# Mutating a nanobody against an archaeal cold-shock domain protein

The target is a cold-shock domain (CSD) protein from an unclassified Candidatus Bathyarchaeota archaeon, and the sequence here may be just one domain of it.

Target sequence: MKGKIAKYFSFKGYGFIDIEGSEDDIFFHSSSYPAISTPEVNTQVEFKVIETPKGKEATEITIVTTDKAEA

Starting nanobody (VHH): QVQLVESGGGLVQAGGSLRLSCAASGNNFKYSEMGWYRQTPGSQRELVATILVLYGNFAGNTNYVDSVKGRFTISGDNAKNTVYLQMSSLKPEDTAVYYCNLEVFLPRGGGDYDYWGQGTQVTVSS

The two are predicted to dock like this:
């Protein structure tokens, strides 16, 4: 699935993703985000959805970098 | 509307333990956070501990101020919509009014906002 970072609370270590092509959103924990990066609002991401006892969660998050071939 | 009711405060000797409870009603929000803040007279309200609430369930994602790490534990009971603060190894410096808080997160919407309980006194004597 694809989406963009909607909010991130760096002190708390979690945030939310707006799902592309949907009005829905999803929770993520920073441990599922690439360790060398800090989540930033509007960053495009790909992720998997898992069902946990506490609800849906985004996992295996990767940053979708826009390589600059587009004008 | 949201109502938050704290209980479990009181007088305890240093080194003792106490458990605070905060029963919530009306938390129908998709994403929220519950927690405890404390305040002494003449000071600003200080964060103590928080726990994430997802889809009405306590998620176990917790945060603590450094001064209580290892001594305080926040937890929740989904069936009772109640958050607990287990306080151990209490110090006189922990003396304060403890307030329950619920913060609502709106990923696509307007600003986040919160609700407060009325507070419960915790007094730790030497």
């Amino acid at each position: 699935m694809k989406g963009k970072i909607a909010k991130y609370f760096s002190f708390k270590g979690y945030g939310f993703i707006d799902i592309e092509g949907s009005e829905d959103d999803i929770f993520f924990h920073s441990s599922s985000y690439p360790a060398i990066s800090t989540p930033e609002v509007n960053t495009q991401v790909e992720f998997k959805v898992i069902e946990t006892p506490k609800g849906k969660e985004a996992t295996e998050i990767t940053i979708v970098t826009t390589d600059k071939a587009e004008a | 509307q949201v109502q938050l009711v704290e209980s479990g405060g009181g007088l305890v000797q240093a080194g003792g333990s106490l458990r605070l409870s905060c029963a919530a009603s009306g938390n129908n929000f998709k994403y929220s956070e519950m927690g405890w803040y404390r305040q002494t007279p003449g000071s600003q309200r200080e964060l103590v501990a928080t726990i994430l609430v997802l889809y009405g369930n306590f998620a176990g994602n917790t945060n603590y101020v450094d001064s209580v790490k290892g001594r305080f534990t926040i937890s929740g009971d989904n069936a009772k919509n109640t958050v607990y603060l287990q306080m151990s190894s209490l110090k006189p410096e922990d003396t304060a009014v403890y307030y329950c808080n619920l913060e609502v997160f709106l990923p696509r919407g307007g600003g986040d906002y919160d609700y407060w309980g009325q507070g419960t006194q915790v007094t730790v004597s030497s």

The site centers on an aromatic patch formed by the target's strand residues F9, Y14, F16 and F27. Around it lie lysines (K7, K12, K54, K56) and an acidic stretch (D18, E23, D24, D25). Numbering runs sequentially along each chain and follows no antibody scheme.

All structures here are predictions, and every change in binding is a model's judgment of them, with nothing measured. Each mutant is compared with its parent, the best design up to that point. Mutations are always in the nanobody.

## P107K and D112N

This CDR3 pair is predicted to impair binding. In the parent, P107 rests against the target's F16 and D25, and D112 forms a salt bridge with its K7. The mutant cannot be placed reliably, so its contacts are unknown and neither mutation can be singled out. The parent stays.

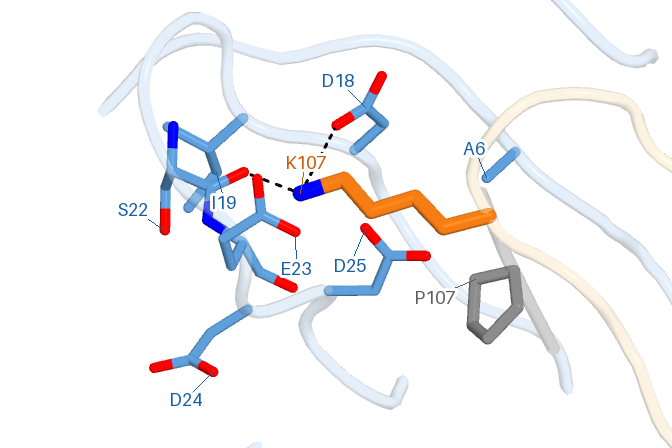
Close-up of P107K near the target's D18, E23, D24 and D25, with the old side chain in gray, the new one in orange and target residues in blue. Each close-up shows one of several predicted models, with close polar atoms joined by dashes; the description keeps to bonds found in a majority of the models.

## Y31H and R108G

The mutant ranks about level with the parent and is not kept. Y31 in CDR1 lies against the target's F16 and hydrogen-bonds to D25, while histidine retains only the F16 contact. R108 in CDR3 gives up a salt bridge to the target's D18 and hydrogen bonds to the backbone of I19 and S22 through D24, leaving glycine with a backbone bond to D18.

That is a lot to lose at no predicted cost. New contacts from the binder's L54 and Y55 to the target's F16 and K56, respectively, may compensate.

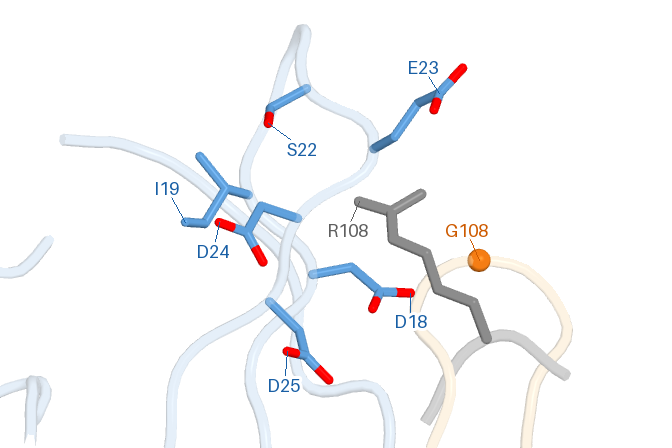
R108G beside the target's D18, I19 and S22 through D25.

## Y31T and L52F

By the model, this mutant is far less likely to bind, and it is dropped. No dependable pose emerges. Threonine probably lacks the reach of Y31 toward the target's F16 and D25, and phenylalanine may crowd the spot where L52 of CDR2 meets the target's Y14 and F27. Either could be responsible.

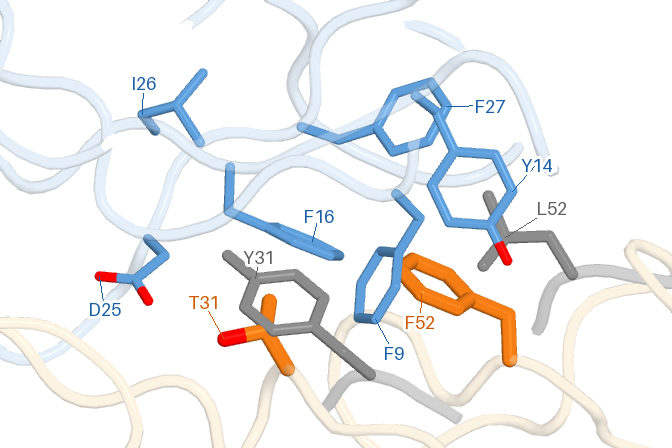
Y31T and L52F with the target's Y14, F16, D25 and F27.

## L52I

Alone, L52I is predicted to be harmful, so leucine stays. The parent's contacts with the target's Y14 and F27 give way to an uncertain pose. Isoleucine is just as large and greasy but branches closer to the backbone, which suggests that shape matters here.

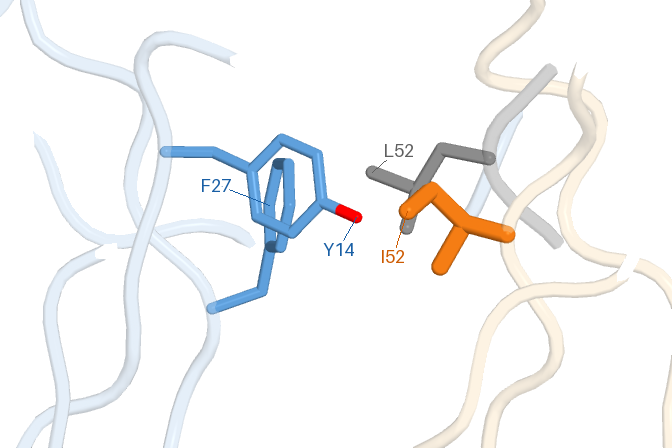
L52I next to the target's Y14 and F27.

## L52Q, L54I and D112L

The triple mutant ranks far lower and is discarded. It alters both CDR2 leucines that touch the target's F27, making one polar, and removes the charge that pairs with the target's K7. Without a trustworthy pose, the blame cannot be divided.

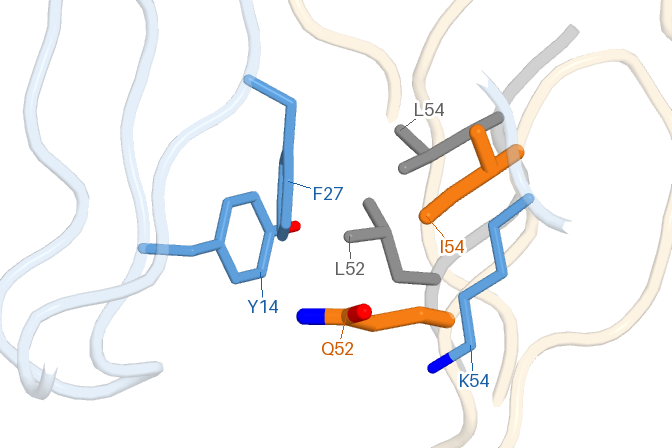
L52Q and L54I near the target's Y14, F27 and K54.

## Y31H, E103L and D112N

Together these are predicted to improve binding, and the mutant becomes the parent. H31 keeps the contact with the target's F16 and a hydrogen bond to D25, though it loses the bond to that residue's backbone. In CDR3, L103 only grazes the target's K12, and N112 sits against K7, so both former salt bridges are gone. The binder's R108 also swaps its salt bridge to D18 for a backbone hydrogen bond.

Meanwhile the binder's L54 gains contact with the target's F16, and F105 with K7, although P107 leaves F16. Exposed salt bridges often contribute little because water competes for the charges, so better packing may outweigh them. No one mutation can be credited.

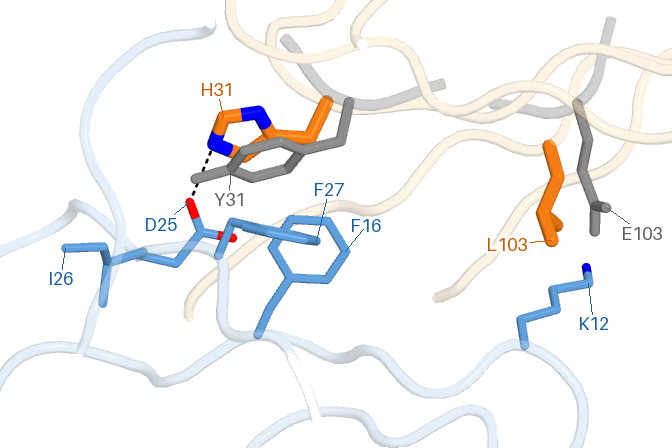
Y31H and E103L with the target's K12, F16 and D25.

## E33D and G110R

This mutant is more likely to bind, by the model, and both mutations carry forward. D33 in CDR1 does what glutamate did, pairing with the target's K12 and hydrogen-bonding to Y14. G110 in CDR3 only brushed the target's K7, and arginine finds no consistent partner.

The framework's N63 gains a hydrogen bond to the backbone of the target's K12. Perhaps the shorter acid lets that edge settle closer, but the two mutations are not tested separately.

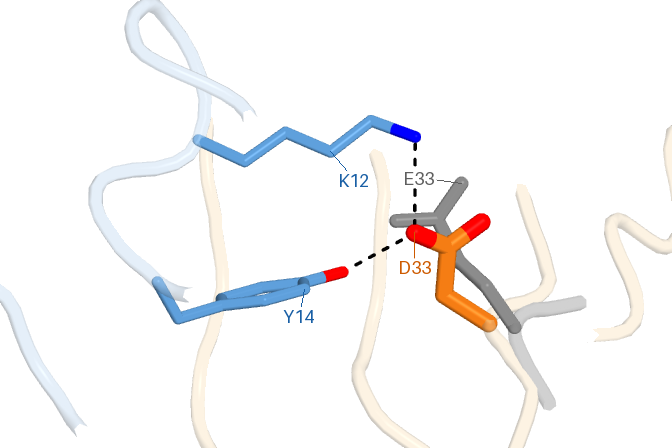
E33D facing the target's K12 and Y14.

## L54S, P107H and R108E

Predicted binding is severely impaired, and the parent stands. Serine removes much of the hydrophobic surface that L54 offers the target's F16 and F27, and histidine replaces a rigid proline beside the target's E23 through D25. R108, which again pairs with the target's D18 in this parent, becomes an acid among acids. Repulsion is plausible, but the pose is too uncertain to confirm it.

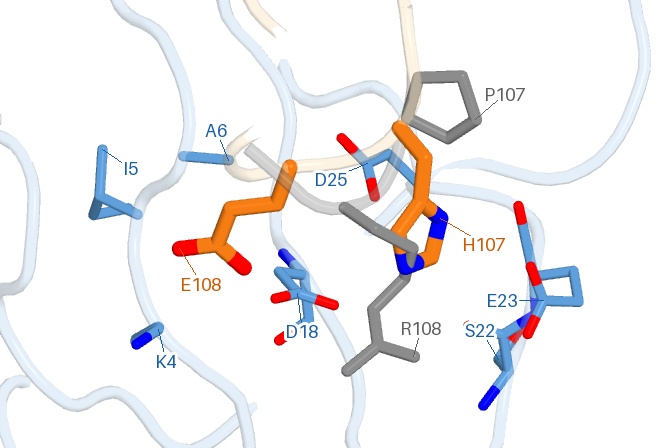
R108E and P107H, laid onto the parent's pose, near the target's D18, S22, E23 and D25.

## P107K

On its own, P107K ranks lower and is not kept. Proline lies along the target's E23, D24 and D25. Lysine touches only E23, hydrogen-bonding to its backbone and forming no salt bridge despite the nearby acids. Proline's compact ring and its restraint on the loop probably matter more than a complementary charge.

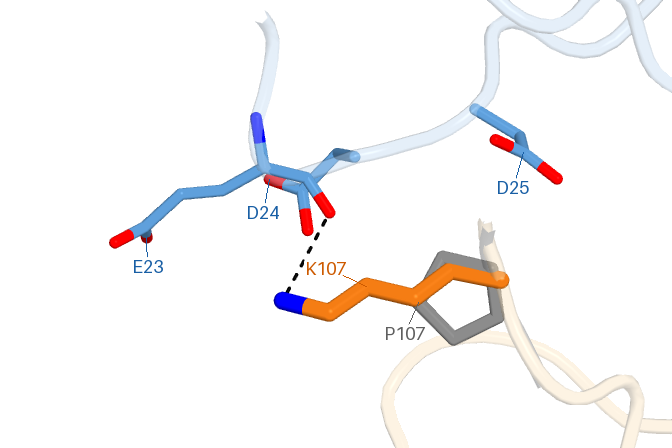
P107K beside the target's E23, D24 and D25.

## L52G and F105L

The model finds this pair very harmful, so it is set aside. L52 covers the target's Y14 and F27, while F105 in CDR3 spans K7, F9, Y14 and F16. The mutant has no convincing pose. Deleting one side chain and shrinking the other likely leaves the aromatic patch poorly covered, though their shares are unknown.

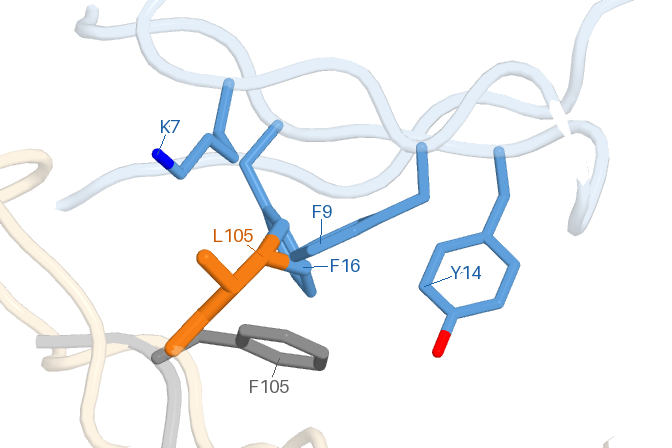
F105L against the target's K7, F9, Y14 and F16.

## L106R

L106R makes binding less likely in the model, and the parent is retained. This CDR3 position holds the target's K7 through a backbone hydrogen bond, which survives, and the binder's R110 adds another. The contacts do not explain the drop, though extra positive charge near a lysine might.

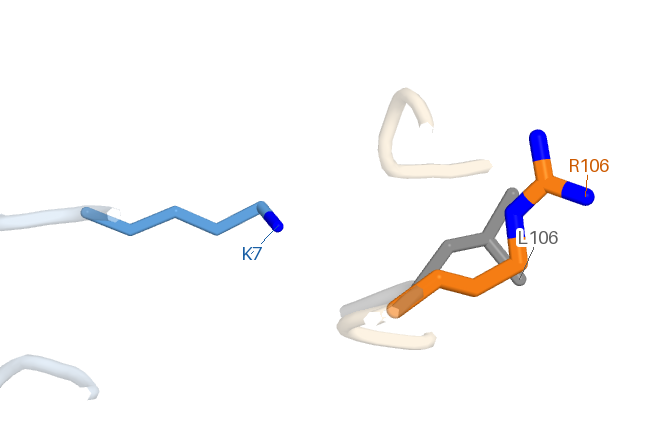
L106R next to the target's K7.

## D33E, R108G and N112D

This combination ranks below the parent and is dropped. E33 preserves the links to the target's K12 and Y14, and D112 restores the K7 salt bridge. G108 keeps a backbone bond to the target's D25 but loses arginine's contacts with D18, S22 and E23.

Elsewhere, the binder's L47, N63 and F105 lose contacts with the target's F11, K12 and Y14, respectively. The regained salt bridge apparently cannot offset the combined losses.

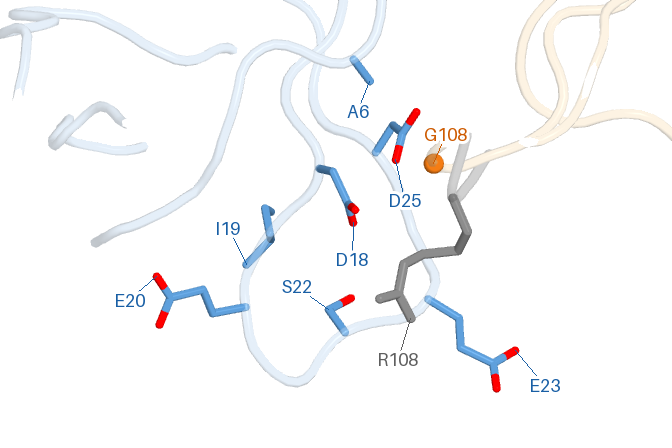
R108G near the target's D18, S22, E23 and D25.

## D114H

D114H is predicted to be helpful and joins the parent. Neither side chain at this CDR3 position touches the target consistently, and the only new contact is between the binder's N63 and the target's F11. The effect is presumably indirect, perhaps through loop conformation or overall charge.

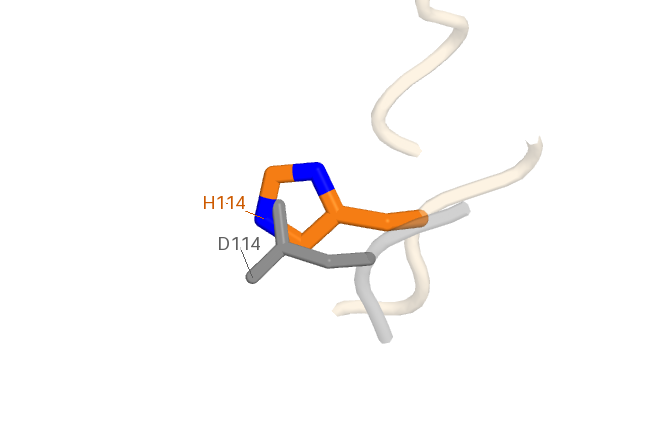
D114H, with no target residue close enough to be drawn.

## L52M

The methionine mutant ranks far lower, and leucine remains. M52 still touches the target's Y14 and F27 and even reaches F16, so the contacts alone do not account for the result. As with isoleucine, hydrophobicity is not enough, and leucine's particular shape may simply fit better.

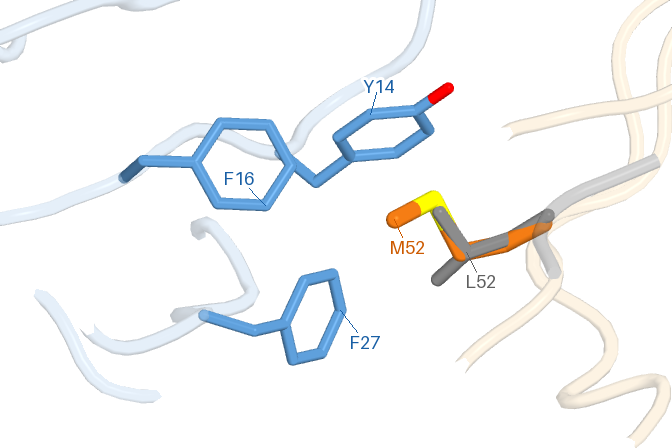
L52M among the target's Y14, F16 and F27.

## P107K

In the current parent, P107K is again predicted to impair binding and is rejected. Lysine trades proline's contact with the target's D25 for a hydrogen bond to the E23 backbone. The binder's H31 also loses its hold on D25 and I26, while K30, L54 and R108 gain contacts. The repeated result supports a preference for proline over lysine.

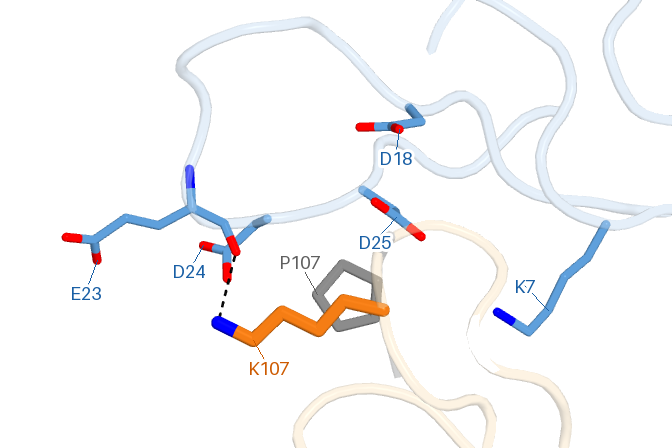
P107K with the target's D18, E23, D24 and D25.

## L106P

L106P is predicted to be harmless but brings no clear gain, so the parent stays. The backbone bond to the target's K7 persists, presumably through the carbonyl, since proline has no amide hydrogen. The binder's H31 shifts its hydrogen bond to the backbone of the target's D25 and loses some packing, while K30 and L54 gain some. The leucine side chain seems dispensable, although arginine is a poor replacement.

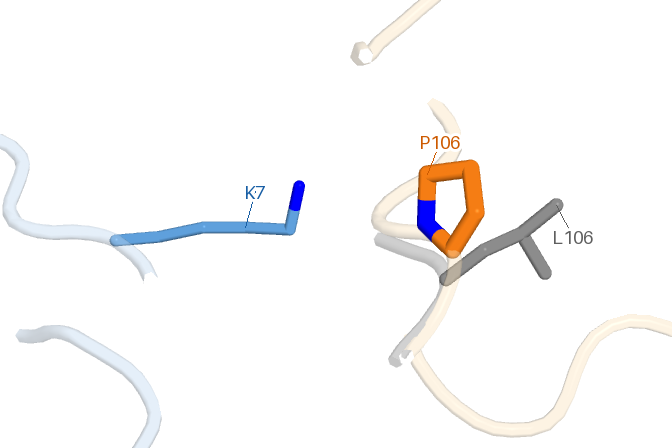
L106P next to the target's K7.

## The final design

The best design overall is the D114H mutant, which carries Y31H, E33D, E103L, G110R, D112N and D114H. It ranks far higher than the starting nanobody, and its predicted interface is moderately confident.

Final sequence: QVQLVESGGGLVQAGGSLRLSCAASGNNFKHSDMGWYRQTPGSQRELVATILVLYGNFAGNTNYVDSVKGRFTISGDNAKNTVYLQMSSLKPEDTAVYYCNLLVFLPRGRGNYHYWGQGTQVTVSS

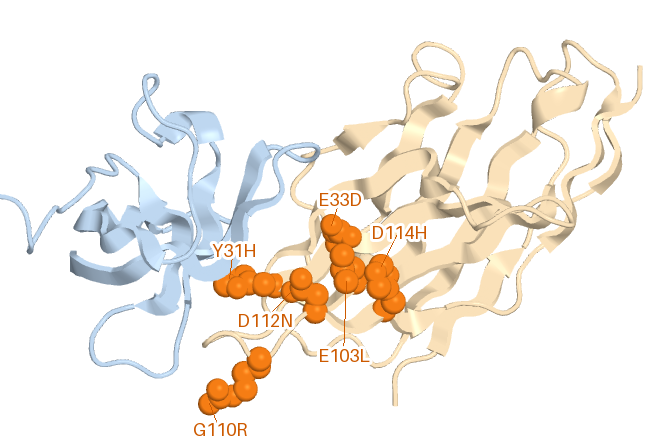
The whole final complex, with the target in pale blue, the binder in pale orange and side chains that differ from the start as orange spheres.

## What this target wants

The predictions favor well-fitted hydrophobic cover for the target's aromatic patch. The binder's L52 on Y14 and F27 is the clearest case, since every mutant that replaces it ranks lower. F105 over F9, Y14 and F16, and L54 on F27, also look worth keeping, though they are only changed alongside other positions.

At the rim, the predictions favor a ring at binder position 31 against the target's F16 and D25, an acid at 33 for K12 and Y14, and proline at 107. The binder's K30 pairs with D24 throughout the start and finish but is never tested. R108 suits the acidic stretch, although one glycine mutant holds level. Position 106 contributes through its backbone and accepts leucine or proline.

Salt bridges from 103 and 112 appear unnecessary, and histidine is favored over aspartate at 114 even without a steady contact. The changes to avoid are substitutions at 52, lysine at 107, arginine at 106 and, more tentatively, an acid at 108.